# Reading a Binder Interface on BfpH, One Mutation at a Time

A small helical protein must hold on to a surface that offers two kinds of chemistry side by side. One is greasy: valines, leucines, an isoleucine and a methionine, mostly on helices. The other is charged: a run of arginines and lysines, broken up by a few acids. Next to the helices lies a short loop near the chain's end, where polar backbone is exposed. Which side chain belongs opposite each feature?

The target is BfpH, from Roseobacteraceae; the sequence used may be only one domain of it. The binder is a 65-residue minibinder made of helices joined by short loops. Every structure here, and every statement about binding, is computed and has not been measured in a laboratory.

Target, BfpH: MLSLVTAACIGQAAAAYNIDPVVIAAIMRTEGGTVGQYTENTNGTRDLGPMQINDDVWVGEVADHFFRGNERLAERELLNNGCFNVRAGAWILRRNIDLSDGDVLEGVGRYHSWTVRHKERYKGAFMRSIRSITGISRN

Starting binder: MTEEEKEKKFEEVEEKYPEIFKKMLDEVNKYTSFDPPLSKMIALYFALEEYYDEDEVVKILFEED

Predicted starting complex, target first:
């Protein structure tokens, strides 16, 4: 059964990891993922749900942290539980921010890719999402 | 880029476009309590978009040598 993302669970994920909820919302908008769906990558891995969490990179870590090592449950929850997907995405983002010495935007870029060119393009897409969410007009 | 190089680049942009930067920072601060470094970066990005295409703004602010 699918469980959709709510504003409340975005706020809860934000609070749990000390991240501004607008940042999480902007990543969700930039990624464009959907609960219960995945995007297949050229290398055969899948990006799961609203935050587009890669199964190969993250299912094991998520299983260890949240599910006592149960990878099947972690994968099911990442795919079908929207609020959990957002919470796991926020946890991943916090790790990237911490690896970036607290630099939030660098952490956002690394959320998508550690390849410099892809990271830079993602930061641009993230800024478009921020402008859309906030409604800040061009001068 | 090192933290020092980032700060120098940011200061150069702030000095070049101070009025639009201040306007964008005020707008950003109306919507959220982003931590100050993030608010500043968003404001710089939006200020530069008044003068440059998105691809160029990305290069100015984010490209590493």
């Amino acid at each position: 059964m699918l469980s959709l993302v709510t504003a409340a669970c975005i706020g809860q994920a934000a609070a749990a990891y000390n991240i501004d909820p607008v940042v999480i919302a902007a990543i969700m908008r930039t990624e464009g993922g959907t609960v219960g769906q995945y995007t297949e990558n050229t290398n055969g891995t899948r990006d799961l749900g609203p935050m587009q969490i890669n199964d190969d990179v993250w299912v094991g870590e998520v299983a260890d942290h949240f599910f006592r090592g149960n990878e099947r449950l972690a994968e099911r929850e990442l795919l079908n539980n929207g609020c959990f997907n957002v919470r796991a995405g926020a946890w991943i983002l916090r790790r990237n921010i911490d690896l970036s010495d607290g630099d939030v935007l660098e952490g956002v870029g690394r959320y998508h890719s550690w390849t410099v060119r892809h990271k830079e393009r993602y930061k641009g897409a993230f800024m478009r999402s921020i402008r859309s969410i906030t409604g800040i007009s061009r001068n | 880029m090192t933290e020092e190089e980032k700060e120098k680049k940011f200061e150069e942009v702030e000095e070049k476009y101070p009025e639009i930067f201040k306007k964008m920072l005020d707008e950003v601060n109306k919507y959220t309590s982003f931590d100050p470094p993030l608010s500043k970066m968003i404001a710089l990005y939006f200020a530069l978009e008044e003068y440059y295409d998105e691809d160029e703004v990305v290069k100015i602010l984010f490209e590493e040598d």

Each variant below is compared with the baseline, meaning the best design so far. The starting binder is the first baseline. A variant that comes out ahead becomes the new baseline; otherwise the baseline stays as it was.

## L to E at position 38

L38 sits on the binder's third helix and packs against V104 of the target, with L105 next along the chain. What happens if this greasy side chain becomes a carboxylate?

The mutation is predicted to be strongly deleterious, and the baseline keeps L38. The model gives no reliable placement for the variant, so its new contacts can't be read. A likely reason is that a charged group is poorly suited to an apolar neighbor such as V104.

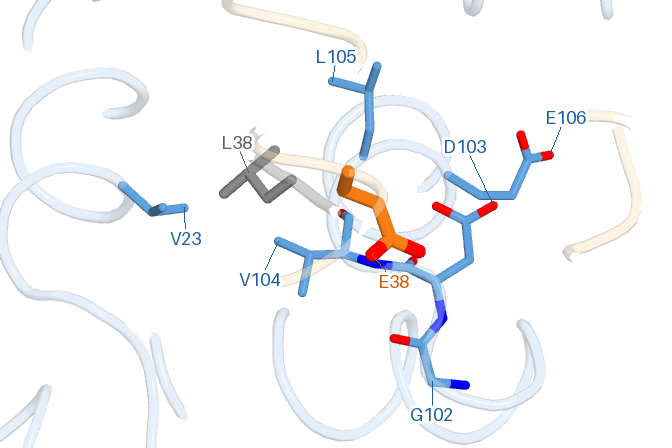
L to E at position 38, the variant laid onto the earlier design's pose, with the old side chain in gray, the new one in orange and target residues including V104 and L105 in blue. Throughout, dashed lines are the polar contacts of just the one model drawn; only those that persist from model to model count as bonds in the text.

## E to D at position 49

E49, also on helix 3, forms a salt bridge with the target's R131, while its backbone hydrogen-bonds to R138. Aspartate carries the same charge on a side chain one carbon shorter. Does the length matter?

This variant comes out ahead in the prediction, and D49 joins the baseline. D49 keeps the salt bridge with R131 and adds one with R138; the backbone hydrogen bond remains. Elsewhere, S33 and F34 gain hydrogen bonds to D20, while V28 and F46 each lose a contact. The shorter acid probably suits this pair of arginines better.

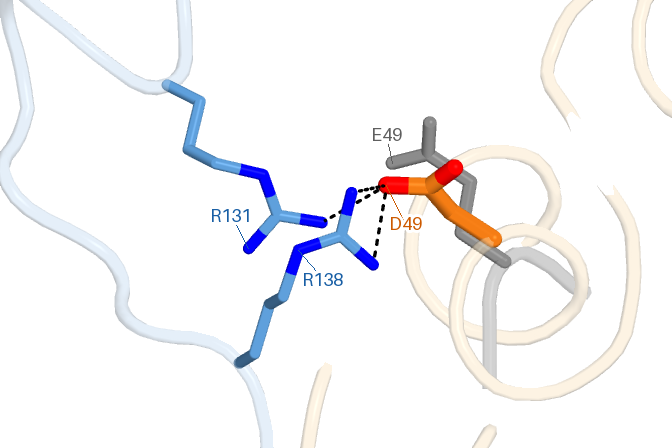
E to D at position 49, with target residues R131 and R138.

## E to F at position 50

Next along the helix, E50 lies against R138 and N139 in the target's end loop, and its side chain hydrogen-bonds to the backbone of N139. Could a large aromatic ring do the job instead?

The swap comes out behind in the prediction, so E50 stays. F50 still packs against R138 but no longer touches N139, and I20 and K23 on helix 2 lose their contacts with N139 too. K6 regains a salt bridge with D103, which evidently doesn't compensate. Phenylalanine has no polar group to replace the lost hydrogen bond, a plausible cause of the decline.

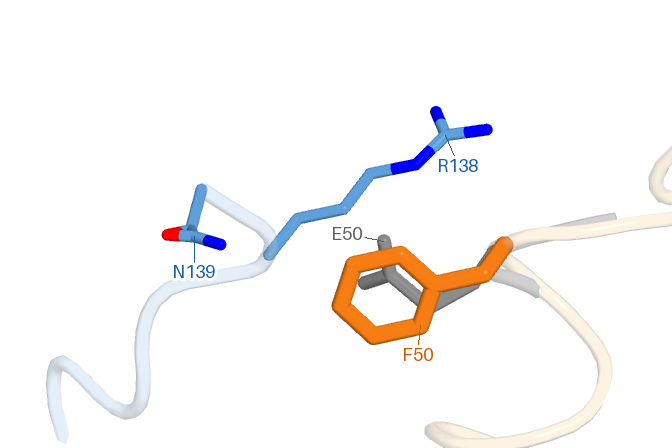
E to F at position 50, with target residues R138 and N139.

## Y to R at position 45, with D to P at position 49

Y45 packs against G124 and M127 from the middle of helix 3. D49 holds R131 and R138 by salt bridges. Here both change at once: the aromatic becomes a cation, and the acid becomes proline. How does the pair fare?

The double variant falls far behind in the prediction, and neither mutation is kept. No trustworthy pose comes with it, so there are no new contacts to compare. Proline tends to disrupt helices and cannot form salt bridges, while arginine brings positive charge to a surface already rich in it. Either could be to blame, and the pair can't be separated.

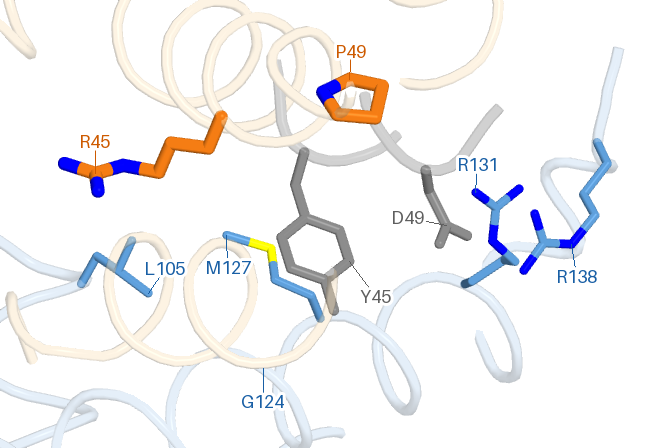
Y to R at position 45 and D to P at position 49, laid onto the earlier design's pose, with target residues including G124, M127, R131 and R138.

## Y to A at position 45

Now Y45 changes alone, cut back to a methyl group. How much of its contact with G124 and M127 was the ring providing?

The truncation is predicted to be deleterious, and Y45 remains. A45 still reaches M127 but loses G124. Around it the changes are mixed: K6 pairs with D103 and F34 reaches I130, while I42 lets go of I130 and Y31 loses a hydrogen bond to the backbone of T134. The simplest reading is that alanine is too small to fill the tyrosine's place.

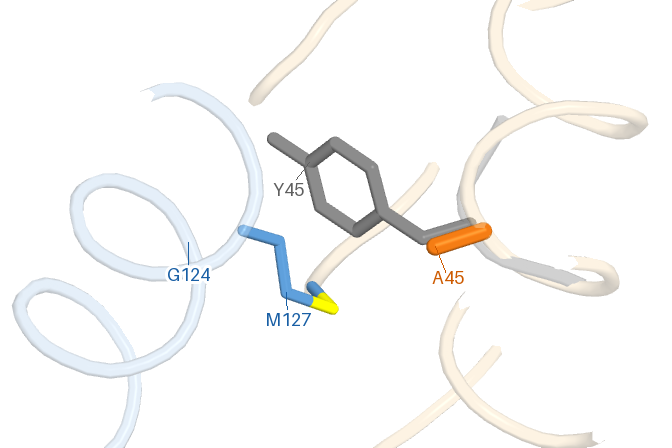
Y to A at position 45, with target residues G124 and M127.

## S to N at position 33, with E to F at position 54

S33 lies in the loop before helix 3 and hydrogen-bonds to the target's D20. E54, on helix 4, packs against R128 and forms a salt bridge with it. In this variant the serine becomes asparagine and the acid becomes phenylalanine. Is giving up a salt bridge affordable?

Together the mutations are predicted to be beneficial, and both enter the baseline. F54 packs on R121, G124 and R128, a wider footprint than E54 had. N33 keeps a hydrogen bond to D20, now through its backbone, and D55 gains a salt bridge with R121. The broad aromatic surface may outweigh the lost charge pair, though the test doesn't show how much either mutation contributes.

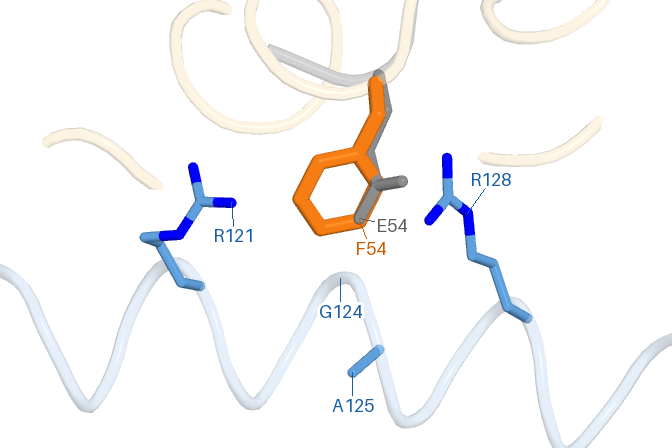
E to F at position 54, with target residues R121, G124, A125 and R128.

## F to A at position 54, with E to Y at position 64

F54 is now cut to alanine. In the same variant, E64 near the binder's end becomes tyrosine; it had a salt bridge with K119 and a backbone hydrogen bond to E120, but also sat close to the like-charged E106. What does the pair do?

It comes out behind in the prediction, and the baseline is unchanged. A54 has only slight contact with R128, and Y64 settles on nothing in the target. F62 also loses M127. Lost aromatic surface at 54 and lost charge pairing at 64 could both contribute, and their shares are unknown.

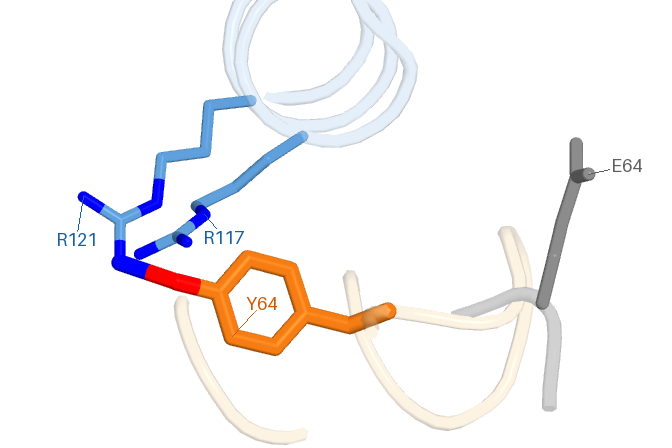
E to Y at position 64, with the old binder laid onto the new pose and target residues R117 and R121.

## Y to F at position 45

In the current baseline Y45 packs on M127. Phenylalanine keeps the ring and drops only the hydroxyl. Is the ring enough?

The variant is predicted to be deleterious, so the tyrosine stays. Yet F45 touches more than before: G124, M127 and R128. D49 and E50 also gain salt bridges, with R128 and R131. Against that, M24 loses N139 and I42 loses I130. The local contacts don't explain the result.

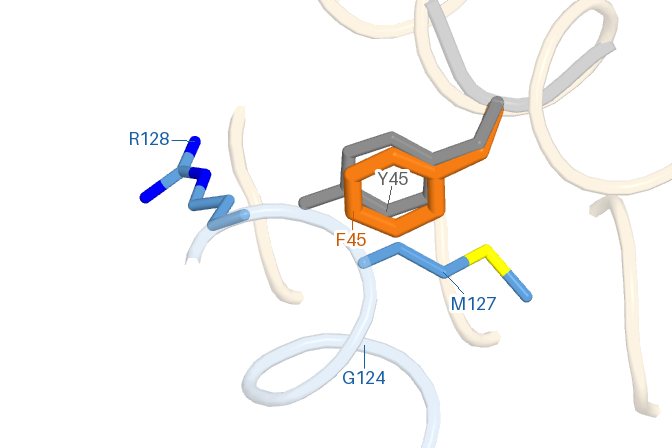
Y to F at position 45, with target residues G124, M127 and R128.

## F to Y at positions 46 and 54

This is the reverse experiment, adding a hydroxyl to two rings at once. F46 on helix 3 packs against R131 and I136; F54 on helix 4 packs against R121, G124 and R128. Do the extra polar groups help?

The double variant falls far behind in the prediction, and both phenylalanines stay. On paper it looks richer: Y46 hydrogen-bonds to the backbone of M127 and R131, and Y54 to that of R121 and A125, with the old packing retained. The losses are M24's contact with N139 and I42's with I130. These contacts don't account for so large a drop, nor do they show which tyrosine matters more.

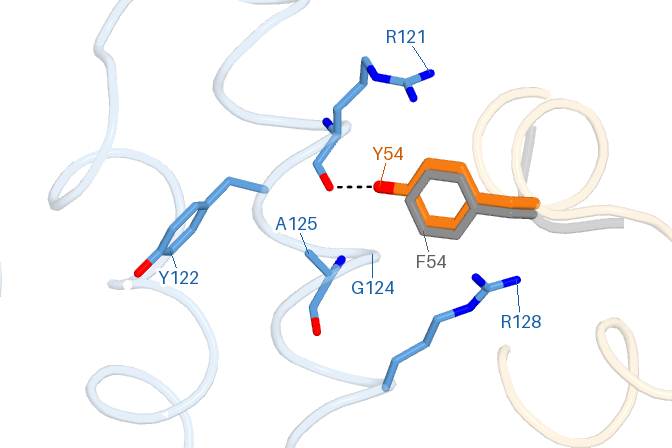
F to Y at position 54, with target residues R121, Y122, G124, A125 and R128.

## N to R at position 33

N33 meets D20 through a backbone hydrogen bond. Arginine would place a positive charge near that acid. Is opposite charge all this spot needs?

The mutation comes out behind in the prediction, and N33 is retained. R33 hardly contacts D20 and forms no salt bridge with it, while F34 loses I130 and L38 loses V104. The longer, bulkier side chain may disturb the neighboring packing.

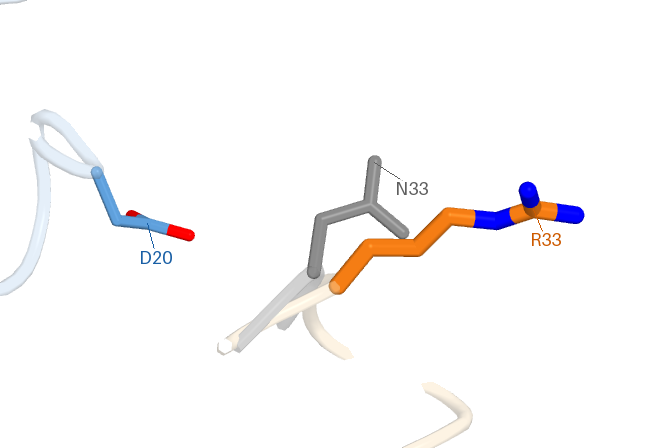
N to R at position 33, with target residue D20.

## D to W at position 55, with F to N at position 62

Both positions are on helix 4. D55 forms a salt bridge with R121, and F62 packs among L105, E120, K123 and M127. The variant puts a large aromatic where the acid was and a polar amide where the aromatic was. Can the two roles be exchanged?

The pair is predicted to be strongly deleterious, and neither mutation is carried forward. The modelled complex is too uncertain to give new contacts. Losing the charge opposite R121 and the greasy surface beside L105 and M127 would both be expected to hurt, but the two effects remain tangled.

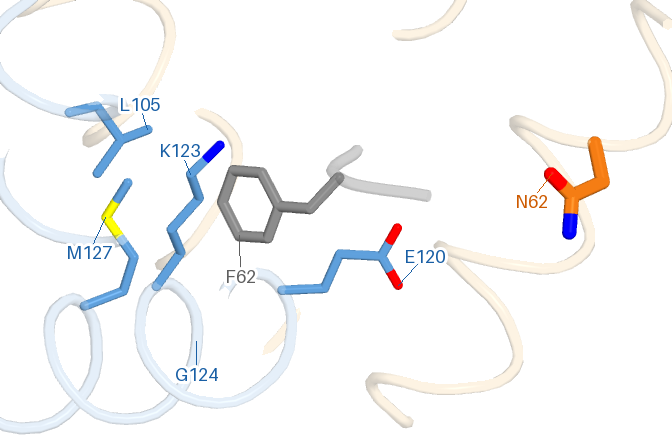
F to N at position 62, laid onto the earlier design's pose, with target residues including L105, E120, K123 and M127.

## M to L at position 24

M24 on helix 2 packs against N139. Leucine is also greasy and similar in size, but branched and less flexible. Is this a harmless exchange?

The variant lands far behind in the prediction, so M24 stays. With no dependable pose, the contacts cannot explain the size of the drop. One possibility is that the longer, unbranched methionine adapts better to this spot.

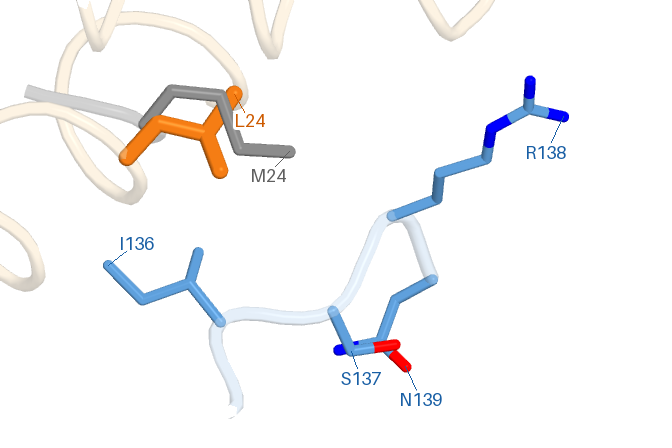
M to L at position 24, with target residues I136, S137, R138 and N139.

## E to A at position 50

E50 returns, this time cut to alanine. Its side chain packs on R138 and N139 and hydrogen-bonds to the backbone of N139. What remains without it?

The truncation is predicted to be strongly deleterious, and the baseline keeps its glutamate. A50 has no lasting contact with the target, the binder shifts in its pose, and I20 and K23 lose N139. As with phenylalanine here, the likely cause is the loss of the polar, charged group that engaged the end loop.

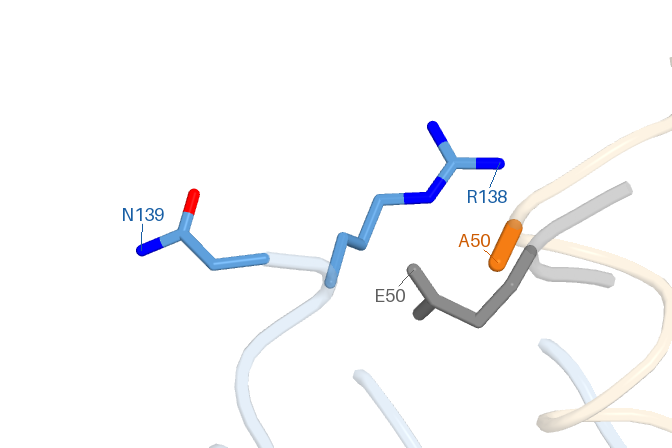
E to A at position 50, with target residues R138 and N139.

## L to V at position 38

L38 packs on V104. Valine is just as apolar but one carbon smaller. Does greasiness alone satisfy this site?

The mutation is predicted to be strongly deleterious, and L38 stays. The model cannot place this variant with confidence, so the evidence is the outcome alone. It suggests that size matters here as well as polarity: the shorter valine may not fill the space.

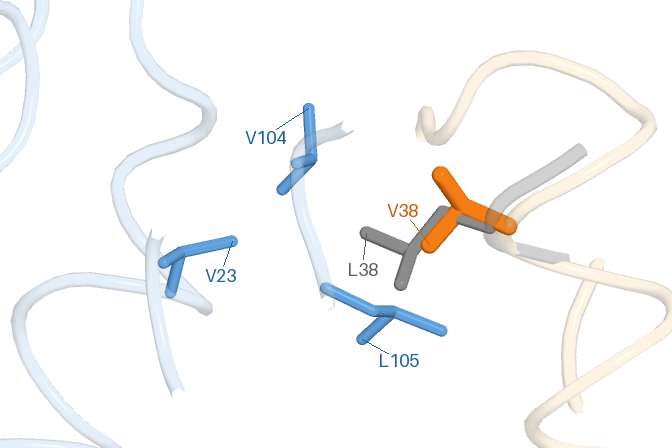
L to V at position 38, with target residues V23, V104 and L105.

## F to W at position 46

F46 packs on R131 and I136. Tryptophan offers a still larger aromatic surface. Is more surface better?

This variant trails far behind in the prediction, and F46 remains for now. W46 does touch more, adding I130 and a hydrogen bond to the backbone of M127. But I20, K23 and M24 all lose N139. The bulkier ring may gain its contacts at the expense of helix 2's hold on the end loop.

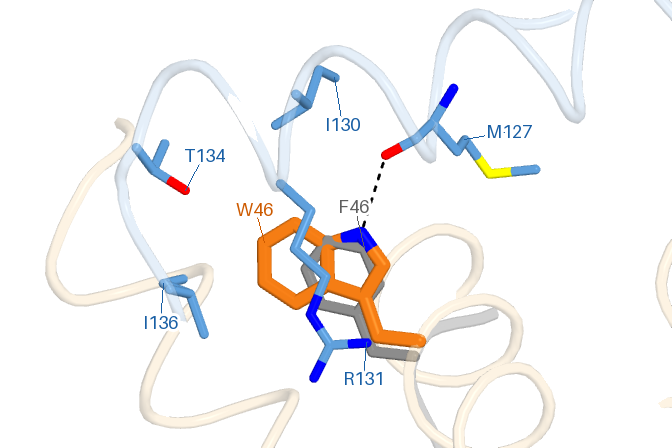
F to W at position 46, with target residues M127, I130, R131, T134 and I136.

## E to D at position 63

E63, in the loop after helix 4, packs against E120 of the target. Aspartate keeps the charge and shortens the reach. Does the trade that suited position 49 carry over?

Here it comes out behind in the prediction, and E63 is kept. D63 sits close to E120 as a like charge, and neighboring E64 loses its salt bridge with K119. Less favorable charge placement is a reasonable explanation.

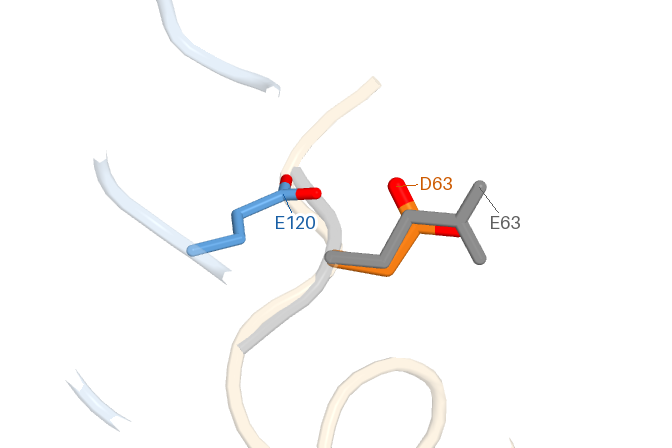
E to D at position 63, with target residue E120.

## E to Y at position 50, with D to R at position 55

Two acids change together. E50 holds the end loop at R138 and N139; D55 forms a salt bridge with R121. Tyrosine replaces the first and arginine the second. What becomes of the interface?

The variant is predicted to be strongly deleterious, and both acids stay. Again there is no reliable pose to inspect. R55 would set positive charge against R121, and Y50 would lack glutamate's charge, so either mutation might be responsible.

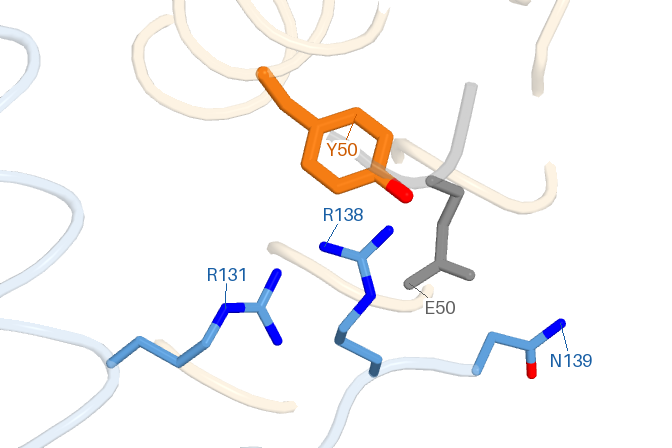
E to Y at position 50, laid onto the earlier design's pose, with target residues R131, R138 and N139.

## F to L at position 46

F46 still packs on R131 and I136. Leucine is smaller and not aromatic. Does the site tolerate less?

The mutation comes out ahead in the prediction, and L46 becomes part of the baseline. L46 keeps both contacts. L38 now reaches L105, Y45 reaches R128 and E50 forms a salt bridge with R131, while V58 loses E120 and F62 loses L105. A compact aliphatic side chain seems to fit here while leaving its neighbors room to engage.

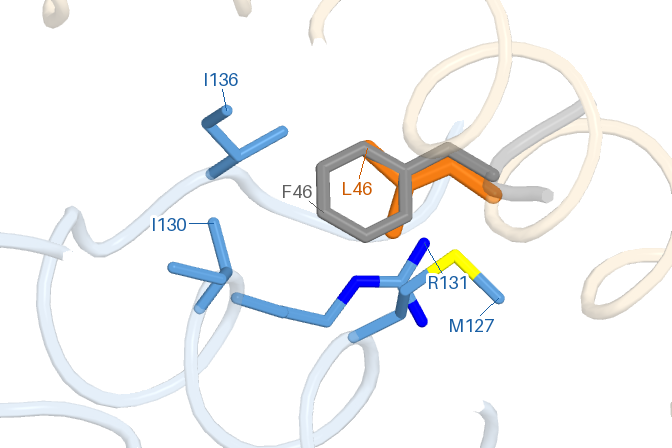
F to L at position 46, with target residues M127, I130, R131 and I136.

## Y to K at position 31

Y31 on helix 2 packs against T134 and I136. Lysine swaps the ring for a flexible chain ending in a positive charge. Can it hold the same place?

The variant is predicted to be beneficial, and K31 is carried forward. It packs on the same two residues, T134 and I136. Lysine's long carbon chain could preserve that packing, but the contacts don't show why it does better than tyrosine.

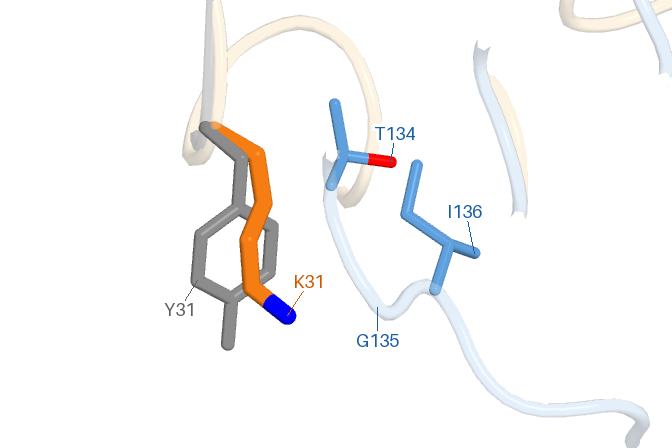
Y to K at position 31, with target residues T134, G135 and I136.

## The finished design

The last baseline is the overall best. It differs from the starting binder by Y31K, S33N, F46L, E49D and E54F, and is predicted to bind far better than the start did, with a confidently modelled interface.

Final binder: MTEEEKEKKFEEVEEKYPEIFKKMLDEVNKKTNFDPPLSKMIALYLALDEYYDFDEVVKILFEED

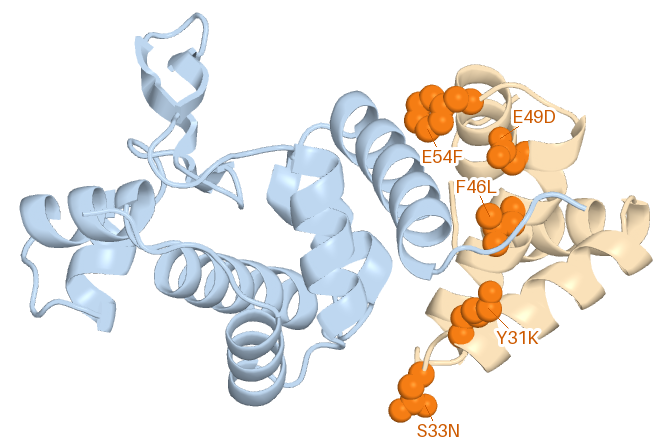
The whole final complex, with the target in pale blue, the binder in pale orange and the side chains that differ from the start as orange spheres.

## What this target wants from a binder

The predictions favor a greasy core flanked by well-placed acids. At position 38, facing V104 and L105, they favor leucine: both a charge and a smaller valine do badly. At 46, beside R131 and I136, leucine is preferred to phenylalanine, and tryptophan is a poor choice; tyrosine also looks poor, but was tried only alongside another mutation. Position 45, near M127 and R128, favors tyrosine over alanine or phenylalanine, though the contacts don't reveal what the hydroxyl adds.

The arginines and the end loop call for acids of the right length. Aspartate is favored at 49, against R131 and R138. Glutamate is favored at 50, where it also meets N139, and alanine and phenylalanine both fall short. Aspartate at 55 pairs with R121, but its replacements were tested only in pairs, so its importance is likely rather than isolated. At 63, glutamate is preferred to aspartate, so shortening an acid is no general rule.

On helix 4, phenylalanine at 54 looks useful across R121, G124 and R128, and phenylalanine at 62 probably supports it; both readings rest on combined mutations. On helix 2, methionine at 24 is preferred to leucine, and lysine at 31 to tyrosine. At 33, asparagine is favored over arginine, while its advantage over serine is unproven.

What to avoid, by these predictions, is charge in the greasy core, loss of the acids that face the arginines, and bulk added for its own sake. Several variants gained contacts and still fell behind, so a longer contact list is not, by itself, a sign of a better binder.